Side-chain changes in a minibinder against the Fido domain of a Fic protein

The target is the Fido domain of protein adenylyltransferase Fic from Nematostella vectensis: ITIDDIIEIHRRVLGHAHPLEAGRYRSTQVFVSDHVPPAPEDLEKQMNAFNDWLLSKDPEILHPIEFAALSHYKLVYIHPFTDGNGRTARLLMNAILMRAGFPPVIIRFQDRHDYYEYLNQANHGDIRPFIRFVAR

The starting binder has 93 residues: ENNDSEEEQAEDRRQMYDTVEIGLFLIPGIIAENLAYLKEVGVDVSKYEGALAQALVERDKYAKQKDLEAMARVFNRLMRLYERLLRIRAAQQ

Modelled complex:
Amino acid sequence: ITIDDIIEIHRRVLGHAHPLEAGRYRSTQVFVSDHVPPAPEDLEKQMNAFNDWLLSKDPEILHPIEFAALSHYKLVYIHPFTDGNGRTARLLMNAILMRAGFPPVIIRFQDRHDYYEYLNQANHGDIRPFIRFVAR
Amino acid sequence: ENNDSEEEQAEDRRQMYDTVEIGLFLIPGIIAENLAYLKEVGVDVSKYEGALAQALVERDKYAKQKDLEAMARVFNRLMRLYERLLRIRAAQQ
Repeated sequence: ITIDDIIEIHRRVLGHAHPLEAGRYRSTQVFVSDHVPPAPEDLEKQMNAFNDWLLSKDPEILHPIEFAALSHYKLVYIHPFTDGNGRTARLLMNAILMRAGFPPVIIRFQDRHDYYEYLNQANHGDIRPFIRFVAR
Repeated sequence: ENNDSEEEQAEDRRQMYDTVEIGLFLIPGIIAENLAYLKEVGVDVSKYEGALAQALVERDKYAKQKDLEAMARVFNRLMRLYERLLRIRAAQQ
């Protein structure tokens, strides 16, 4: 799984509805609740560092469920696209799970409050609730 | 309440469709890698190769139709095949 795979997922998610934005990093500053993602001029650097992290994975050290959850979180933290960041992150997470032989995780609409709350806790330094949410 | 429930179902269905679609195009390559490994170590994989080939024909048909229920049935068959190959591979150790 690489940055090119992430861009292709985003193109698939948005390509029909938003062809000019699909696969392209945002050019504007955005806010996600009380989180301030990287400035647009830092996005390429941040996404390249994320790609290096993705390629450095070692399943003997990092369990696939933990890797999938961290990959989801790191992508939404950077928030590289104008739209489709959440959908892209969930598909990335599930691609990682399926490659490892695990069934995909569907985050149901009724669980959206917990989902966002656990991501907020990750923003404040504790990713463990989100990992447990994914493992359920 | 009813509008929320309908929106919830539509969002869940969209997430399911996207997930199944990605799995249908990701999992076959992983299955093929496992078949190649098992064949190299002497396991007769011919019926599993046939099962994969049939699933790919059905995948292409139902993905063109965007038939989620049919796509999900093919996806589940692929995941069960993958799970079986993982168990066979574990028995080689």

Binder helix 1 runs from a target loop (P104 to R108) and neighbouring F109 across a target helix bearing L91, N94, A95, M98 and R99. Binder helix 3 meets the end of that helix and the loop after it, around target G101. All structures and binding changes here come from a computational model, not from measurement. Each variant is built on the best design so far, the baseline, and compared with it.

1. G23E replaces a glycine that grazes target M98, and I30D an isoleucine resting on target R99. The pair is a predicted loss. Both acids form salt bridges with R99, but D30 lies near the like-charged target D5 and the binder shifts. Repulsion or the added bulk at position 23 may outweigh the bridges.

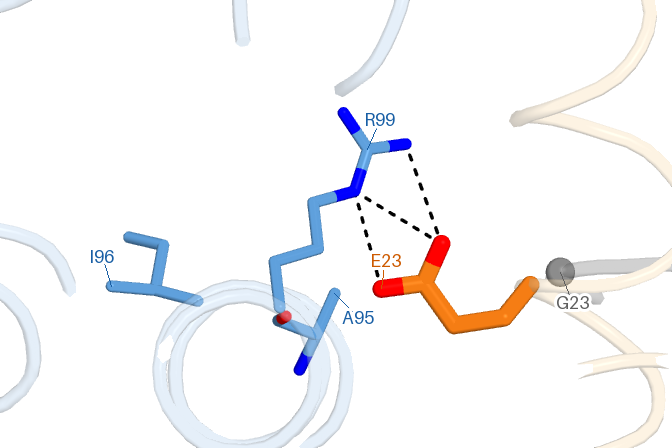
G23E with target A95, I96 and R99 in blue, the old side chain in gray and the new in orange, with the old binder laid onto the new pose. Only one of the repeated predictions is pictured each time, with dashes for its possible hydrogen bonds; the text follows the consensus of the predictions, so the two can differ.

2. E8Y changes a contact with target F109, while Q15F replaces a glutamine that touches target I106 and hydrogen-bonds to the I107 backbone. The predicted loss is large. The binder cannot be placed reliably, so no contacts explain it, though phenylalanine cannot make glutamine's hydrogen bond.

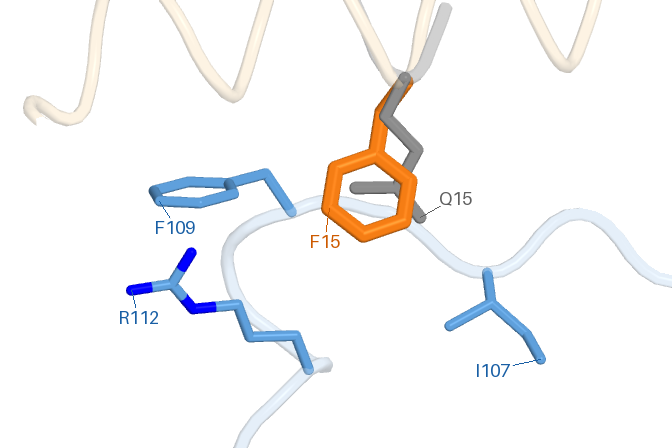
Q15F with target I107, F109 and R112, the old binder overlaid on the new pose.

3. D18Q alters a neighbour of target L91, and L26F a leucine lying against target A95, M98 and R99. This variant underperforms in silico. Q18 makes only glancing contacts, and F26 keeps A95 but turns toward target D5 and I9, perhaps because the ring fits the leucine's space poorly.

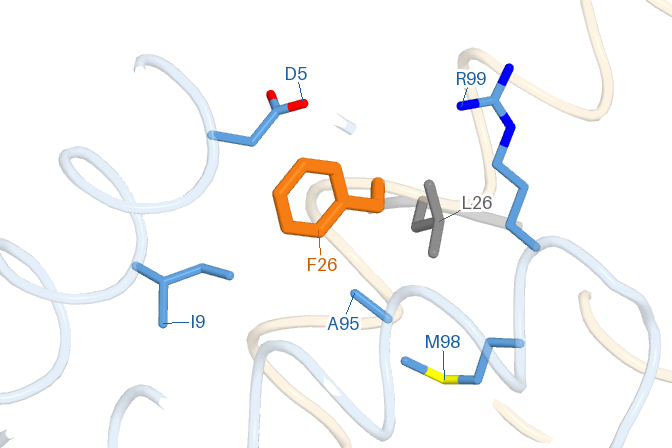
L26F with target D5, I9, A95, M98 and R99.

4. Q15L replaces the glutamine at target I106 and I107, and D18M the aspartate at target L91. Together they are predicted to be harmless, without displacing the baseline. L15 moves to target R87 and L91, and M18 covers target R12, V13 and L91. The added packing may offset the lost backbone hydrogen bond.

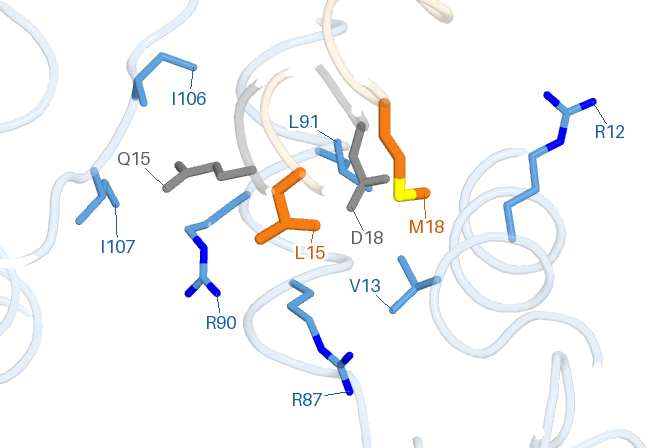
Q15L and D18M with target R12, V13, R87, L91, I106 and I107.

5. E1N changes a terminal residue with no stable target contact, and L86R a helix 3 leucine that brushes target G101. The result is a predicted gain, and both are carried forward. N1 stays free, while R86 lies against G101 and hydrogen-bonds to the target A100 backbone. Carbonyls exposed at a helix end suit arginine, making it the likelier contributor, though neither change is tested alone.

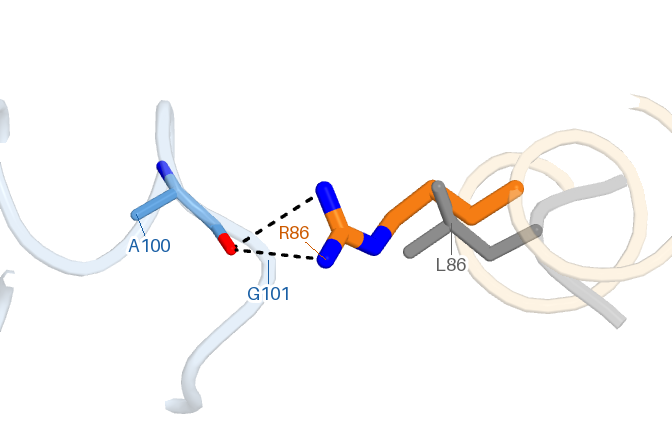
L86R with target A100 and G101.

6. E8L and E11K replace two glutamates that lean on target F109. The variant ties in silico, so the baseline stays. Both new side chains still touch F109, suggesting that this contact relies more on their carbon chains than on charge.

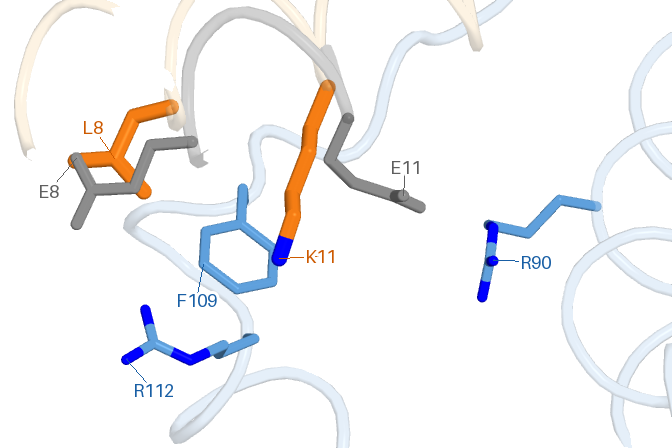
E8L and E11K with target R90, F109 and R112.

7. D18L changes the contact with target L91, and L26V shortens a residue touching target A95 and M98. The combination is predicted to be harmful. L18 adds target V13, but V26 only skims target R99, and binder Q15 loses its backbone bond. Valine's short reach and lower helix propensity are plausible causes.

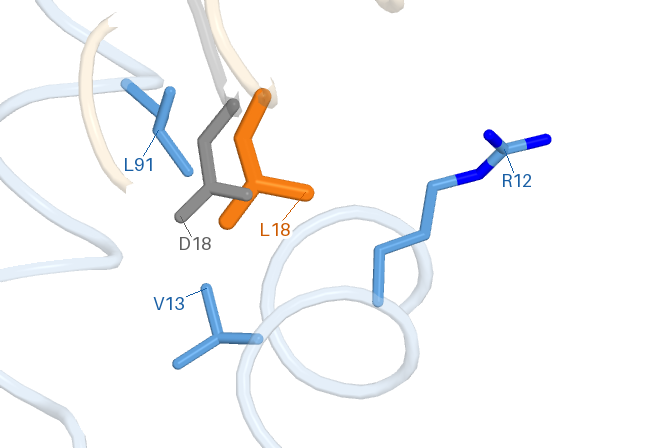
D18L with target R12, V13 and L91.

8. Q15Y replaces the glutamine bonded to target I107, and I27W an isoleucine against target M98. This variant underperforms badly in silico. No dependable pose emerges, so crowding by the two rings is only a guess.

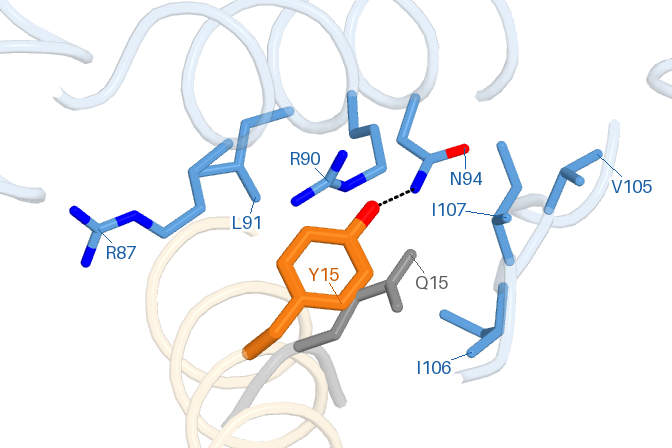
Q15Y with target R87, R90, L91, N94 and V105 to I107.

9. T19L changes a threonine nestled among target N94, P104 and I106. Y82L removes a tyrosine that touches target G101 and hydrogen-bonds to the R99 backbone. A predicted loss follows. L19 trades I106 for target M98, which L82 hardly reaches, and binder D12 loses its bond to the target F109 backbone. Losing hydrogen bonds at both ends of the site probably matters.

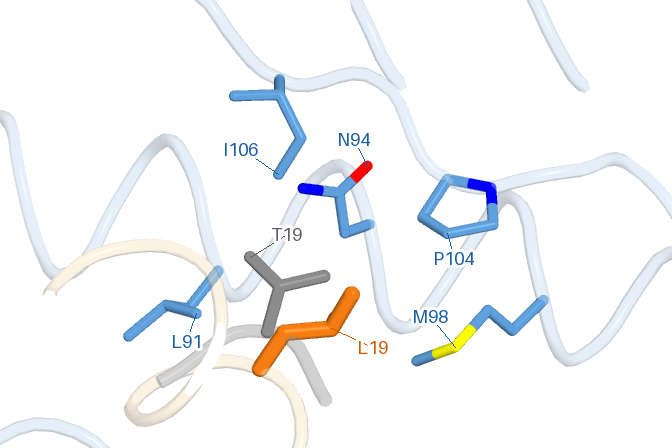
T19L with target L91, N94, M98, P104 and I106.

10. G23L adds bulk to the glycine near target M98, and R86K replaces the arginine at target A100 and G101. The pair is predicted to be very harmful. The binder docks differently, with L23 on target L91, N94 and A95 and K86 paired with target D5. As in variant 1, a side chain at 23 accompanies a moved binder, suggesting little room there.

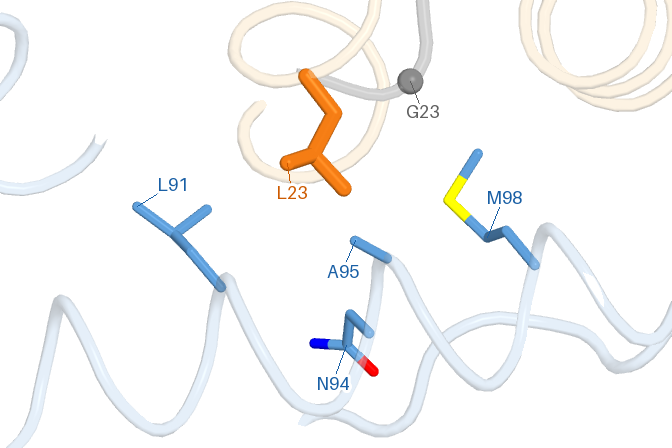
G23L with target L91, N94, A95 and M98.

11. E8I and D18V replace the acids touching target F109 and L91, respectively. They bring a large predicted loss. The pose is too uncertain to read contacts from, although two beta-branched residues could destabilize helix 1.

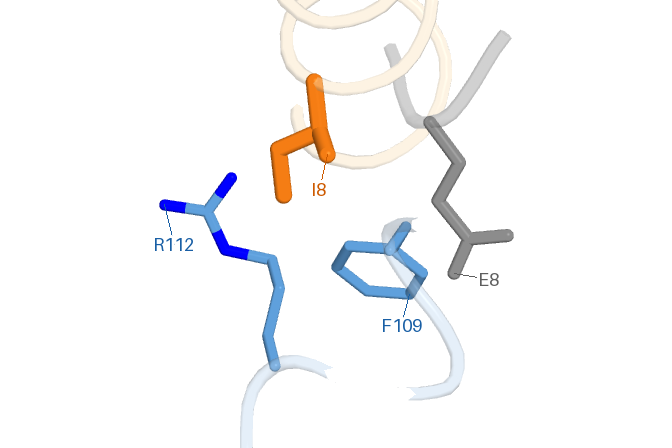
E8I with target F109 and R112.

12. E8F puts a ring at the contact with target F109, and T19L again replaces the threonine at target N94, P104 and I106. The variant underperforms in silico. F8 keeps F109, L19 again swaps I106 for target M98, and binder M16 and F75 lose their contacts with the target loop. Leucine may be too large to let its neighbours settle.

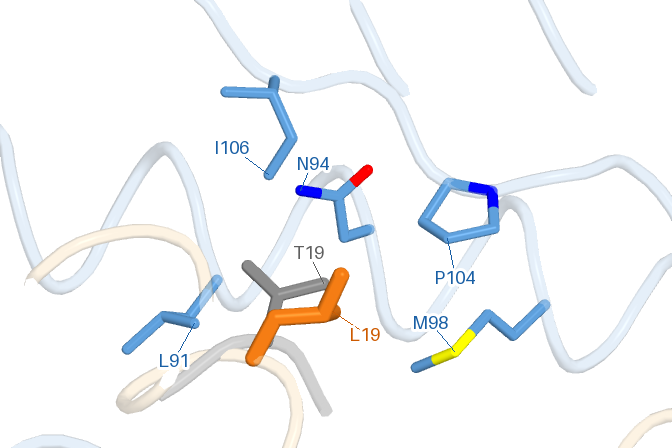
T19L with target L91, N94, M98, P104 and I106.

13. E8W enlarges the residue on target F109, and D12W replaces an aspartate that touches target R108 and hydrogen-bonds to the F109 backbone. These changes are predicted to be harmful. W8 spreads over target I107, R108, F109 and R112, making backbone hydrogen bonds, and W12 meets target I106 and R108. The backbone bonds from binder positions 12 and 15 disappear, however, and the new contacts apparently do not compensate.

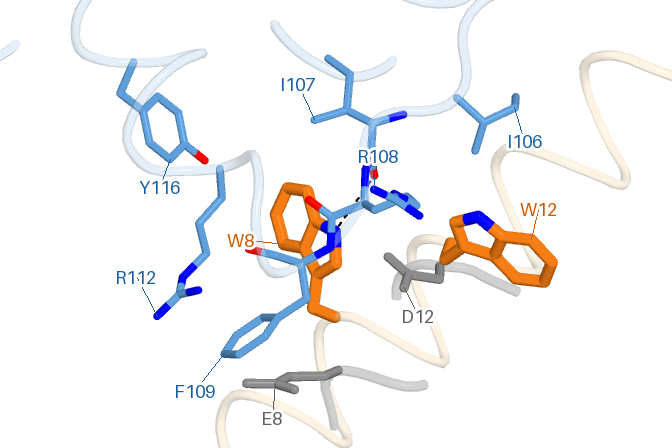
E8W and D12W with target I106 to F109, R112 and Y116.

14. D4L changes a loop residue with no lasting target contact, and I22L reshapes a side chain on target L91. This variant outperforms the baseline in silico and replaces it. L4 has no steady partner here, while L22 spans target L91, A95 and M98. Leucine may fit this hydrophobic patch better, though new salt bridges from binder E11 and D18 to target R112 and R87 could also contribute.

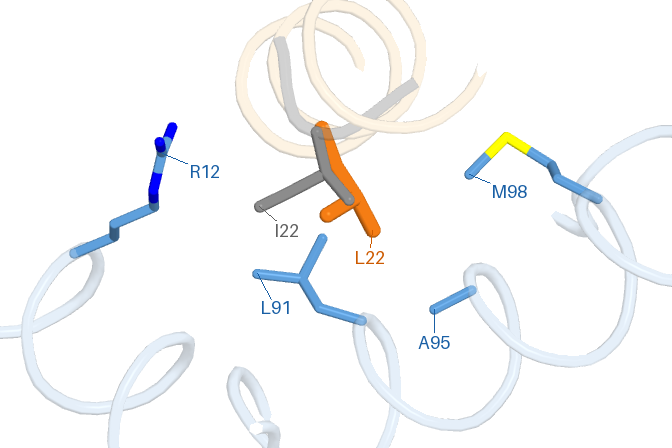
I22L with target R12, L91, A95 and M98.

15. D12L removes the aspartate at target R108 and F109, and I27V trims the contact with target M98. The outcome is a predicted loss. L12 only grazes target I106 and I107, and V27 scarcely reaches M98. The missing bond to the F109 backbone and the thinner packing could each be responsible.

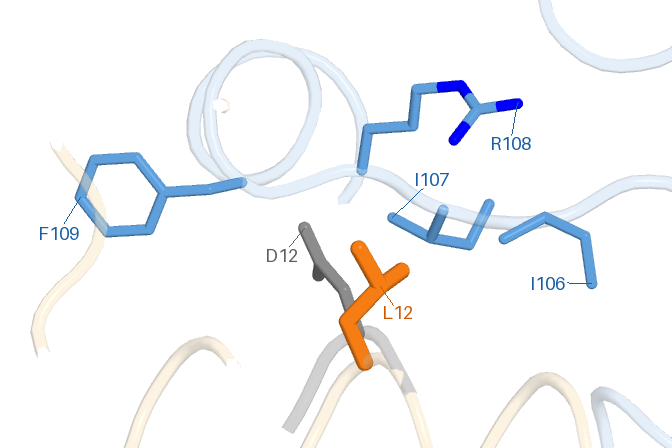
D12L with target I106, I107, R108 and F109.

16. T19L, at target N94, P104 and I106, is now paired with R86K, at target A100 and G101. The predicted loss is large. L19 keeps the threonine's partners and K86 bonds to the G101 backbone instead of A100, which hardly explains so big a drop. Binder M16 does lose target I106, as in both earlier T19L variants, again hinting at disturbed packing.

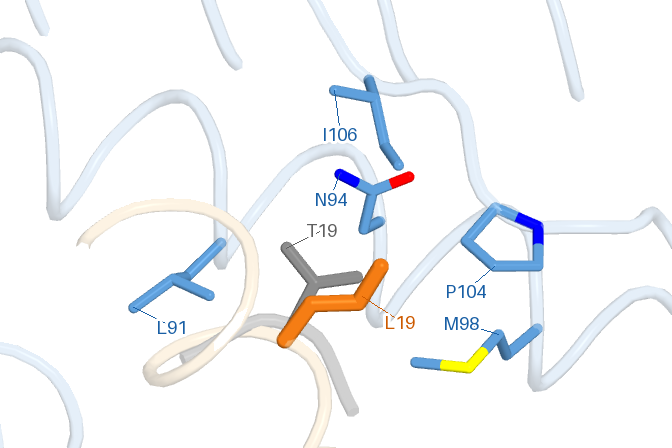
T19L with target L91, N94, M98, P104 and I106.

17. I30E replaces the isoleucine on target R99, and E83R a helix 3 glutamate with no regular target partner. The pair is predicted to be helpful and joins the baseline. E30 keeps the R99 packing and adds a salt bridge, R83 reaches target G101, and binder R86 gains a bond to the R99 backbone. Glutamate's length may suit position 30 better than aspartate's, and a positive charge at 83 may suit the target's helix end, but the effects are not separated.

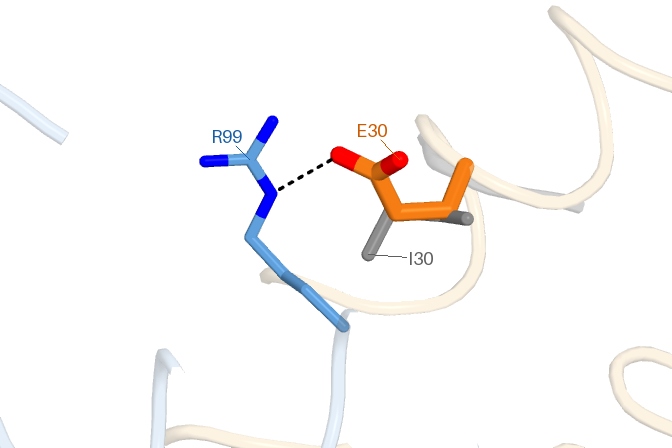
I30E with target R99.

18. F75L shrinks a ring lying on target M98 and P104, and R86K replaces the arginine bonded to the target R99 and A100 backbones. The changes are predicted to be harmless but are not kept. L75 makes little contact, while K86 retains both bonds. Lysine may suffice when it preserves arginine's backbone partners, which it does not in variants 10 and 16.

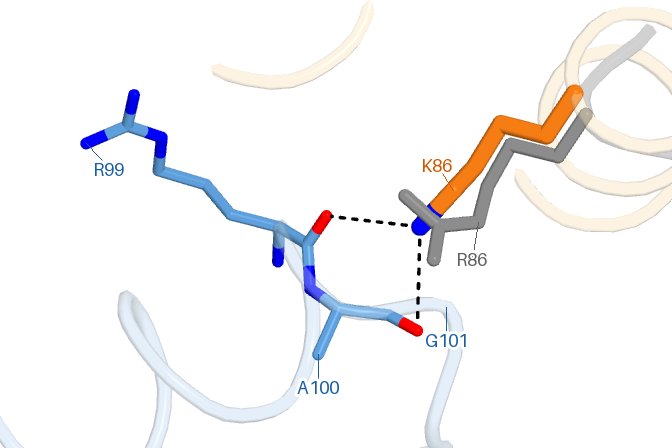
R86K with target R99, A100 and G101.

19. L4F enlarges a leucine that now touches target F109, and M79D replaces a methionine against target M98 and G101. The variant underperforms by a wide margin in silico. F4 adds target Q110, but D79 has no stable contact and binder I27 also leaves M98. A short, charged side chain beside this nonpolar patch is the likelier cause.

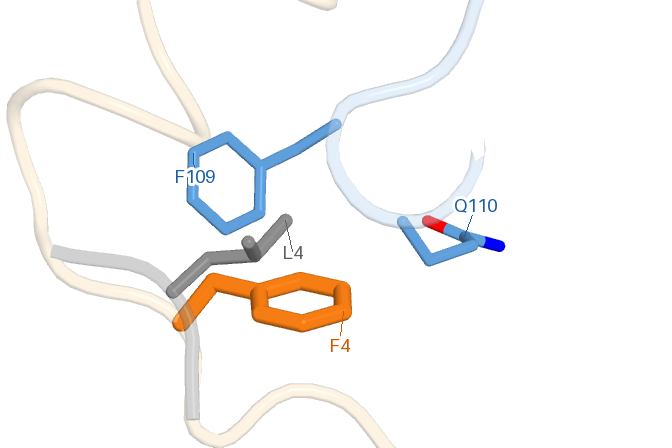
L4F with target F109 and Q110.

The best design overall is variant 17, a large predicted gain over the start, carrying E1N, D4L, I22L, I30E, E83R and L86R: NNNLSEEEQAEDRRQMYDTVELGLFLIPGEIAENLAYLKEVGVDVSKYEGALAQALVERDKYAKQKDLEAMARVFNRLMRLYRRLRRIRAAQQ

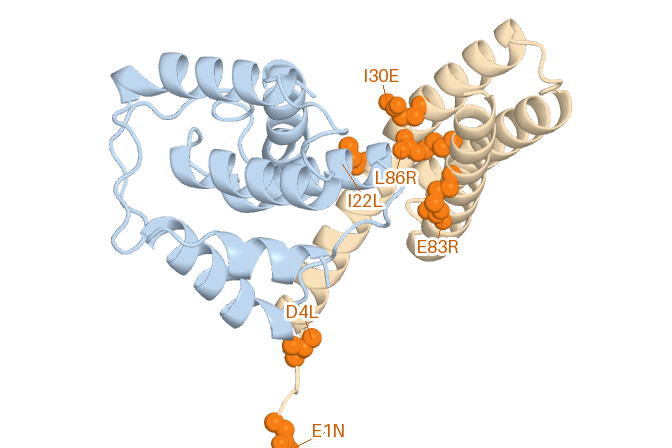
The final complex, with the target in pale blue, the binder in pale orange and side chains that differ from the start as orange spheres.

Since every change comes paired, preferences at single positions are inferences. The predictions favor a nonpolar centre over target L91, A95 and M98, supplied by binder L22, L26, I27 and M79, with a compact threonine at 19 and glycine at 23.

On either side, they favor hydrogen bonds to the target backbone. Binder D12 and Q15 hold target F109 and I107, while binder Y82 and R86 hold the helix end at target R99 and A100. Glutamate at binder position 30, paired with target R99, is favored together with arginine at 83.

Binder positions 8, 11, 18 and 75 tolerate some substitutions, as does 15 when leucine comes with M18. The predictions argue against aromatic residues at 12, 15, 26 or 27, added bulk at 19 or 23, valine at 26 or 27, leucine at 12 or 82, and aspartate at 79. Extra contact tends not to pay when it comes at the expense of the backbone hydrogen bonds or the central packing.